A tyrosine on a β-strand marks the binding site on the target, a thioredoxin-like fold domain-containing protein from a marine sediment metagenome. Together with nearby leucine and isoleucine side chains, it forms a hydrophobic patch bordered by acidic loops. The binder is a nanobody, examined here as a ranked series of mutants. All structures and binding effects described are computed, and none has been measured.

Target sequence: MNETSEENKPERKIIILDSDECPPCEQIKRANKEKIESGEIKVLAVTSDEALELLEKAGAPDKIKYPAALVEDDKGVRVCDIYHSEDITLVACGNEIIAIREPPEEELAIPQPEEPPQSPSH

Starting nanobody: QLQLVESGGGLVQAGGSMRLSCAASGSTSRDMMGWHRQAPGKQRELVAAIYKGIIIYDDSVKGRFTISRDNTKNTVYLQMNSLKVEDTAVYYCARIYFRGSRAGTYWGQGTQVTVSS

The predicted pose of the binder on its target:
């Protein structure tokens, strides 16, 4: 019996472009090792046939600043900036920010915006 | 409780400059802070964000806008140069937080920037 899913799970493929002579690329791969090994994040050499095909689909310029990522979803393929700091890795595609490595959990010092407001006191 | 107050907006001629400020009522040094804008009839969009050593700009403002912060004043700035009519919008200071891969945002009240030709 086929189970019909009404859930529209956005398919988002995140691909790190691996370029030679790119120490930040090595830092990003190391920081995201588990997701790369599980296949949640793909790594492609920038010179590979698959990367070149995807870059062409994205309409990428002839020169790209590295480190870079590709994001493939229902909007097509986009070349995105990728940023890494000690505890976070972010992919930025225009006005969309995707955290592929979140900061370590910390006790929230700032109230969450969705908490119910407290009743006013006199 | 953290509050965000924007200032510095107004009317400016195309090609001109303007600096927006966002004063926070408490420390934001551990937060990603940013500026978003919303033009009439459009979705609110990220303009710039800053988190520790990371600075992000929307492509439409790269080279023209500069985000900075002063942690001793708990203030985030957006220096806007070479302004265009297309930059006309309400600009919101934002605290950006993450739950998993999704970003959420806590907003200030906004400040109007109008760029005339």
């Amino acid at each position: 019996m086929n189970e019909t899913s009404e859930e529209n799970k956005p398919e988002r493929k995140i691909i790190i472009l691996d370029s030679d002579e790119c120490p930040p690329c090595e830092q990003i791969k190391r920081a995201n090792k588990e997701k790369i090994e599980s296949g949640e994040i793909k790594v492609l050499a920038v010179t590979s046939d698959e990367a070149l095909e995807l870059l062409e689909k994205a309409g990428a310029p002839d020169k790209i600043k590295y480190p870079a990522a590709l994001v493939e979803d229902d909007k097509g393929v986009r070349v995105c900036d990728i940023y890494h700091s000690e505890d976070i890795t972010l992919v930025a595609c225009g006005n969309e920010i995707i955290a592929i490595r979140e900061p370590p959990e910390e006790e929230l010092a700032i109230p969450q915006p969705e908490e119910p407001p407290q009743s006013p006191s006199h | 409780q953290l509050q965000l107050v924007e200032s510095g907006g107004g009317l400016v001629q195309a090609g001109g400059s303007m600096r927006l400020s966002c004063a926070a009522s408490g420390s934001t040094s551990r937060d990603m802070m940013g500026w978003h804008r919303q033009a009439p009839g459009k979705q609110r969009e990220l303009v710039a964000a800053i988190y520790k050593g990371i600075i992000i700009y929307d492509d439409s403002v790269k080279g023209r806008f500069t985000i900075s912060r002063d942690n001793t004043k708990n203030t985030v700035y957006l220096q806007m140069n070479s302004l265009k009519v297309e930059d006309t919008a309400v600009y919101y200071c934002a605290r950006i937080y993450f739950r998993g891969s999704r970003a959420g945002t806590y907003w200030g009240q906004g400040t109007q920037v109008t760029v005339s030709s």

Residues are numbered sequentially along each chain, not by an antibody scheme. Each mutant is made from, and compared with, the best design so far.

The first mutant carries Ile56Trp in CDR2, where the isoleucine rests against target Tyr83. The mutation is predicted to impair binding severely and is dropped. No reliable pose emerges, so the new contacts are unknown, but the indole may be too bulky for this part of the patch.

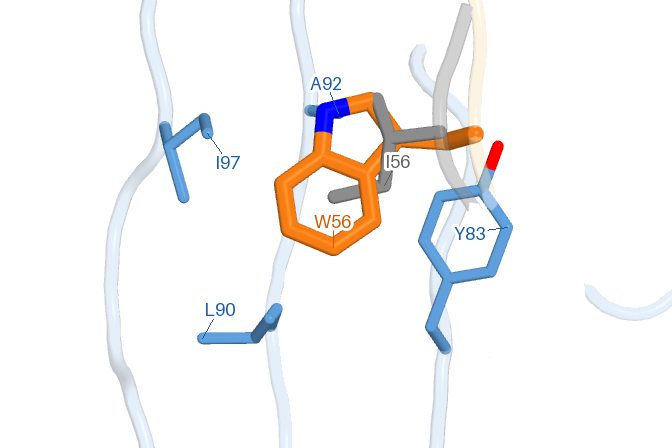
Ile56Trp is laid onto the earlier design's pose, with the old side chain in gray, the new one in orange and target Tyr83, Leu90, Ala92 and Ile97 in blue. Each close-up shows one of several predicted models, with close polar atoms joined by dashes; the text counts only contacts that most of the models share.

Ile55Trp enlarges the neighboring CDR2 residue, which only grazes target Tyr83. Predicted binding is about the same, and the starting design stands. The tryptophan is just as peripheral, which may be why its bulk is tolerated. The pose shifts, and the backbone of binder Lys52 gains a hydrogen bond to target Ser85.

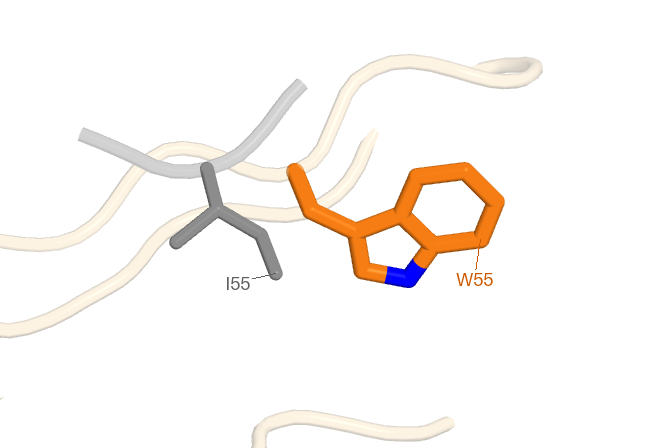
Ile55Trp is shown with no target residue close enough to draw.

In CDR1, Arg30Lys replaces an arginine in marginal contact with target Glu107. This mutant is neither a better nor a poorer predicted binder and is not kept. Although the pose moves, lysine preserves both the positive charge and the faint contact.

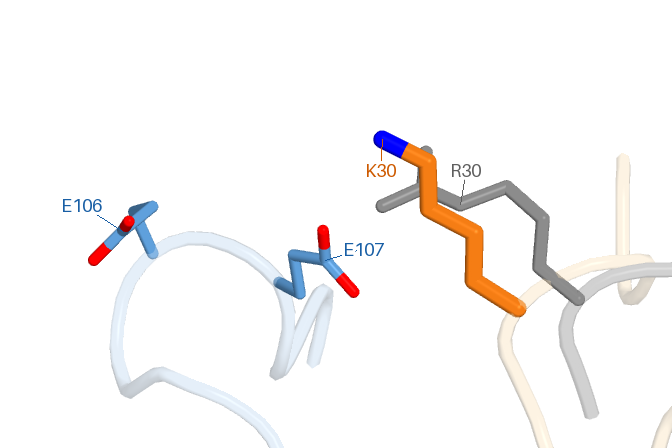
Arg30Lys is shown with target Glu106 and Glu107.

Arg95Met removes a charge from CDR3, where the arginine brushes target Pro111. Predicted binding hardly changes, so arginine stays. In a shifted pose, methionine lies against target Ile110, binder Tyr51 hydrogen-bonds to target Asp87, and binder Ile56 meets target Ala92. Binder Phe98 loses contact with target Ile97, possibly offsetting these gains.

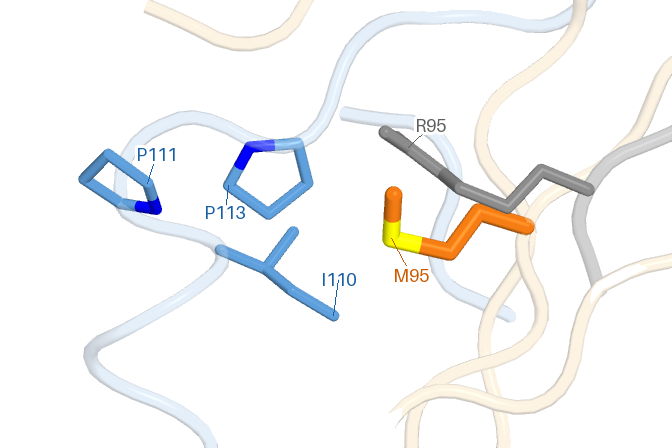
Arg95Met is shown with target Ile110, Pro111 and Pro113.

Thr105Tyr alters a CDR3 residue that has no stable contact with the target. The mutation is predicted to improve binding and is carried forward. The tyrosine also lacks a steady partner, but binder Arg95 gains a hydrogen bond to the backbone of target Ala109. The benefit may therefore be indirect, through the conformation of CDR3.

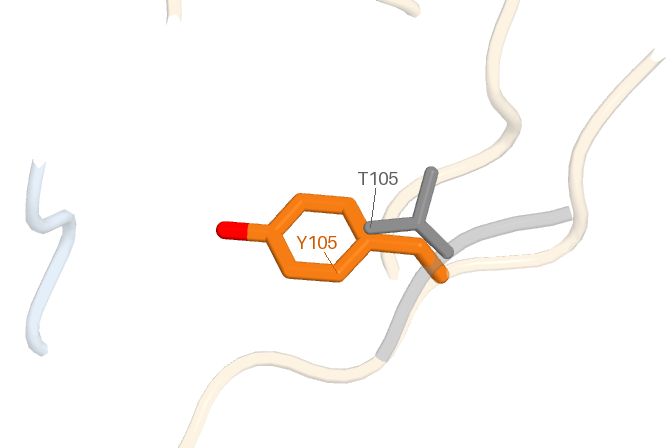
Thr105Tyr appears without target residues, none being near enough to draw.

Ala49Leu lengthens a CDR2 side chain that just reaches target Ile97. The mutant is a comparable predicted binder, and the Thr105Tyr design remains the best so far. Leucine does settle against target Ile97, and binder Tyr51 against target Asp87, but the added packing brings no evident advantage.

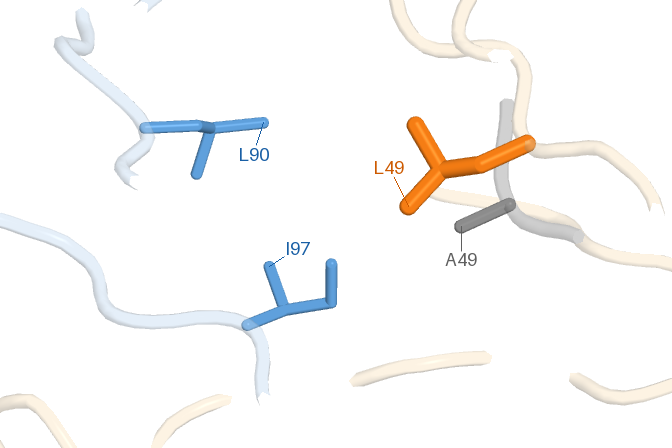
Ala49Leu is shown with target Leu90 and Ile97.

Arg95Tyr replaces an arginine that now lies along target Ala109, Ile110 and Pro111 and hydrogen-bonds to the Ala109 backbone. Predicted binding holds level, and the mutation is not adopted. Tyrosine keeps only a light touch on target Pro111, suggesting that the arginine's contacts with this stretch are dispensable.

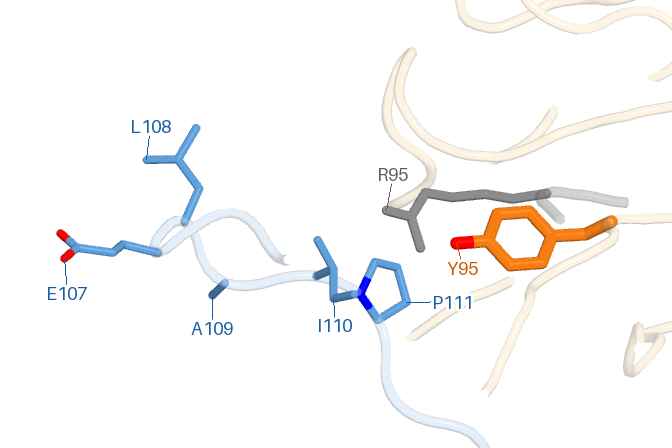
Arg95Tyr is shown with the target segment from Glu107 to Pro111.

Gly53Glu adds an acidic side chain to CDR2 at a position with no persistent target contact. The result is a better predicted binder, which becomes the best design so far. The glutamate has no steady partner either, although binder Tyr51 now packs against target Asp87 and binder Arg102 hydrogen-bonds to the backbone of target Pro10. A change in loop shape is possible, but the contacts give no direct explanation.

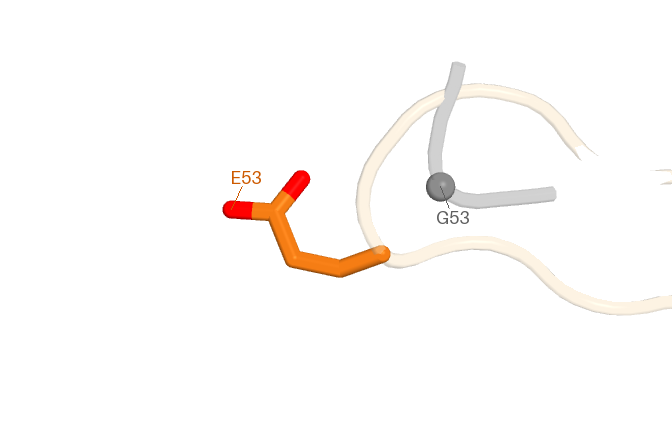
Gly53Glu is shown with no target residue in drawing range.

Ser101Gly removes the side chain of a CDR3 residue whose backbone hydrogen-bonds to that of target Ala99. Predicted binding improves, and the mutation joins Thr105Tyr and Gly53Glu. Glycine keeps the bond and adds another from its backbone to target Glu102, which binder Phe98 now also touches. Its small size and conformational freedom probably let the loop fit more closely against the target strand.

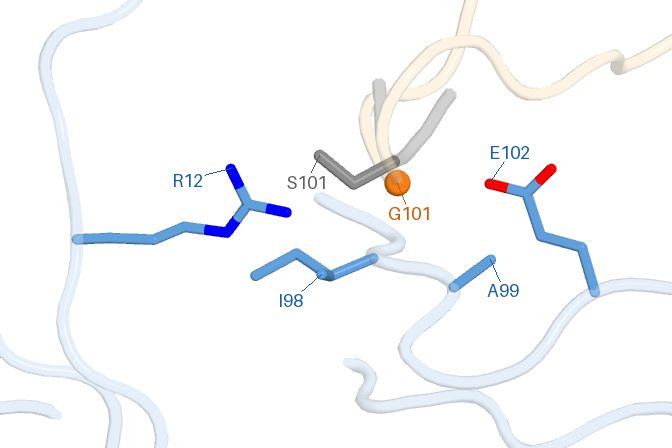
Ser101Gly is shown with target Arg12, Ile98, Ala99 and Glu102.

Tyr106Met exchanges a CDR3 ring, at this stage resting on target Glu3, for a flexible chain. It has little effect on predicted binding and is set aside. Methionine finds no lasting contact, and the pose shifts. Binder Arg102, Ala103 and Tyr105 lose their hydrogen bonds to the backbone of target Lys9, Glu6 and Thr4, respectively, which suggests that this N-terminal pairing contributes little.

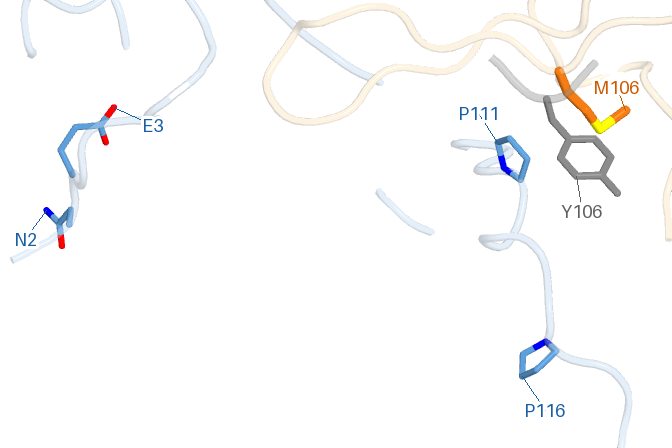
Tyr106Met is shown with target Asn2, Glu3, Pro111 and Pro116.

Arg99Tyr changes a CDR3 arginine that skims target Glu7 and Glu102. The mutant is an equivalent predicted binder and is not retained. Tyrosine makes no stable contact, and in the altered pose binder Arg102 trades target Lys9 for a salt bridge with target Glu96. Binder Ala103 likewise trades its backbone bond with target Glu6 for packing against target Ile97, so gains and losses may cancel.

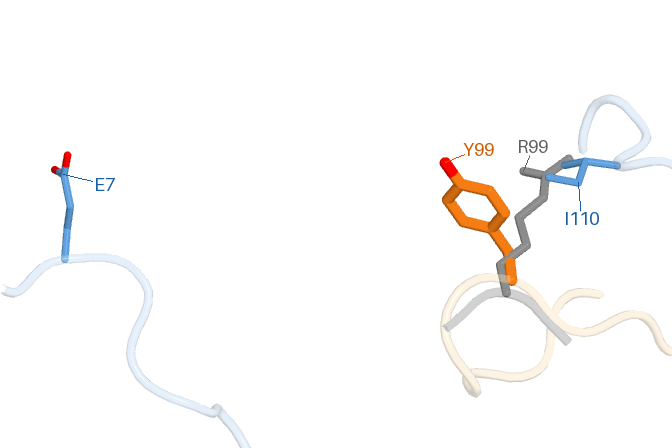
Arg99Tyr is shown with target Glu7 and Ile110.

Tyr106Phe takes only the hydroxyl from the ring that contacts target Glu3. Predicted binding is essentially unchanged, and tyrosine stays. Like methionine, phenylalanine has no steady hold on the target, so the contact at this position appears to matter little.

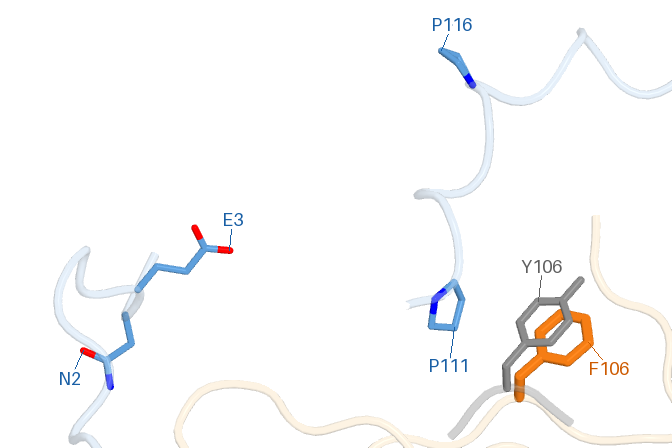
Tyr106Phe is shown with target Asn2, Glu3, Pro111 and Pro116.

Phe98Gly removes the CDR3 ring that sits against target Leu90, Ile97, Ala99 and Glu102. This mutant is a far poorer predicted binder and is rejected. Glycine scarcely reaches target Glu102, and the pose shifts. Binder Gly101 and Arg102 lose their bonds to the backbone of target Ala99 and Lys9, and binder Tyr51 no longer packs against target Asp87. A new backbone bond from binder Gly100 to target Glu102 does not compensate. The ring probably both covers the hydrophobic patch and anchors CDR3.

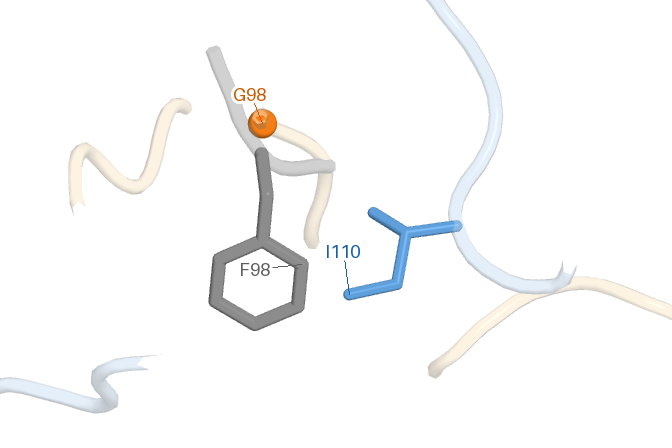
Phe98Gly is shown with target Ile110, the old binder being laid onto the new pose.

Arg30Lys recurs on the current background, where the arginine still only grazes target Glu107. There is no appreciable change in predicted binding, and the best design so far stands. Lysine now forms a salt bridge with target Glu106, but such a pair may be worth little at the solvated rim of an interface.

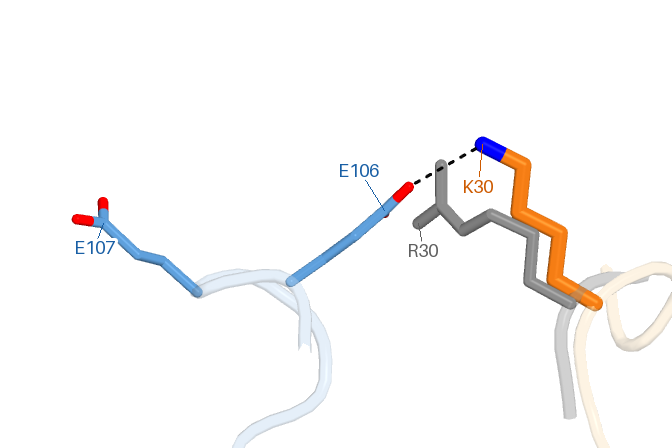
Arg30Lys is shown on this background with target Glu106 and Glu107.

Arg102Glu reverses a charge in CDR3. The arginine lies against target Glu6, Glu7, Lys9 and the like-charged Arg12, and hydrogen-bonds to the backbone of target Lys9 and Pro10. The reversal is neutral for predicted binding and is not kept. Glutamate forms a salt bridge with target Arg12 but approaches target Glu96, apparently exchanging one repulsion for another. As the pose moves, binder Ala103, Tyr105 and Tyr106 lose contacts with the target's N-terminal segment.

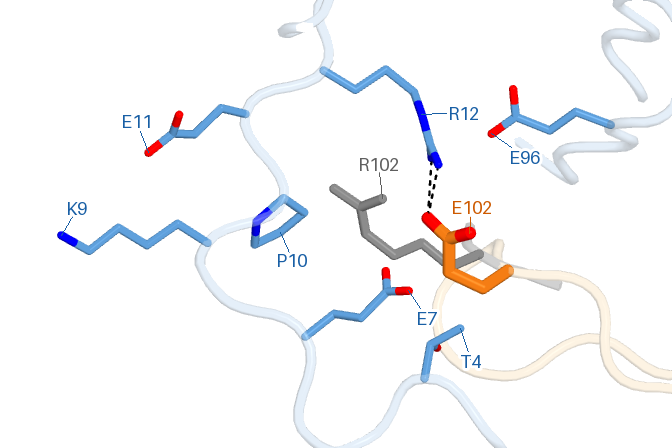
Arg102Glu is shown with target residues including Glu7, Lys9, Pro10, Arg12 and Glu96.

Gly104Ile places a branched side chain in CDR3, where glycine lightly touches target Thr4 and Ser5. Predicted binding remains similar, so glycine stays. Isoleucine brushes target Pro113 in a shifted pose, and binder Ile54, Tyr97 and Phe98 gain packing against target His84, Pro111 and Ile88, respectively. Binder Arg102 loses its bonds to target Lys9 and Pro10, which may balance those gains.

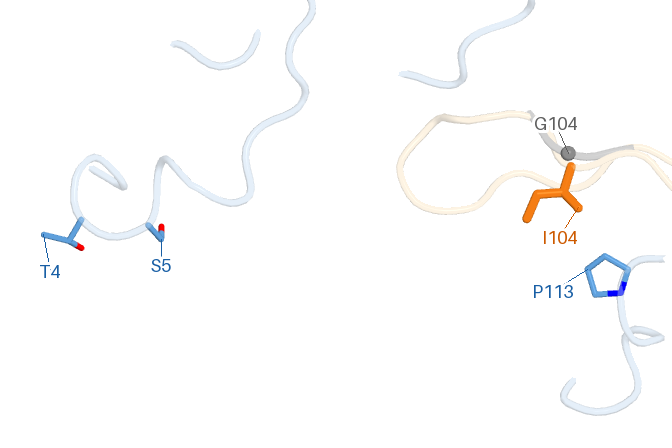
Gly104Ile is shown with target Thr4, Ser5 and Pro113.

Ile55Leu moves the branch point of the CDR2 side chain at the fringe of target Tyr83. The mutant is much the same as a predicted binder and is not adopted. Leucine makes the same slight contact as isoleucine and tryptophan, consistent with a position outside the core of the interface.

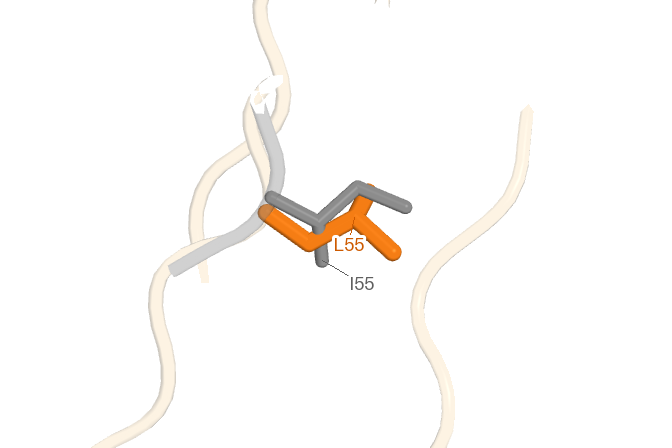
Ile55Leu is shown with no target residue near enough to include.

The best design overall combines Gly53Glu, Ser101Gly and Thr105Tyr. It is a far better predicted binder than the start, and its interface is modelled with moderate confidence.

Final nanobody: QLQLVESGGGLVQAGGSMRLSCAASGSTSRDMMGWHRQAPGKQRELVAAIYKEIIIYDDSVKGRFTISRDNTKNTVYLQMNSLKVEDTAVYYCARIYFRGGRAGYYWGQGTQVTVSS

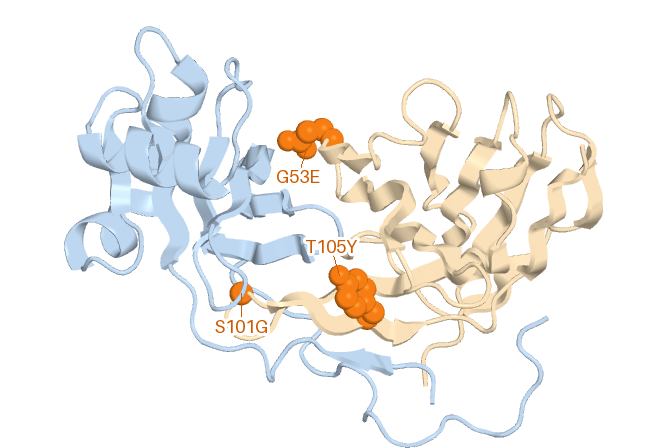
The final complex is shown with the target in pale blue, the binder in pale orange and the side chains that differ from the start as orange spheres.

The predictions favor a binder that covers the target's hydrophobic strands with well-fitted nonpolar side chains. These include a large one, here phenylalanine, at binder position 98 against target Leu90, Ile97 and Ala99, and a medium aliphatic one at position 56 against target Tyr83. Binder Met32, Leu46 and Ile54 extend this packing, while binder Tyr51 and Lys52 engage target Asp87 by a hydrogen bond and a salt bridge, although these positions are not varied here.

Glycine is favored over serine at binder position 101, where the backbone bonds to target Ala99 and Glu102. Glutamate at 53 and tyrosine at 105 are also preferred, perhaps for indirect effects on the loops. Extra charge pairs at the rim and contacts with the target's N-terminal segment make little difference to predicted binding. The changes the predictions argue against are tryptophan-sized bulk at binder position 56 and removal of the side chain at position 98.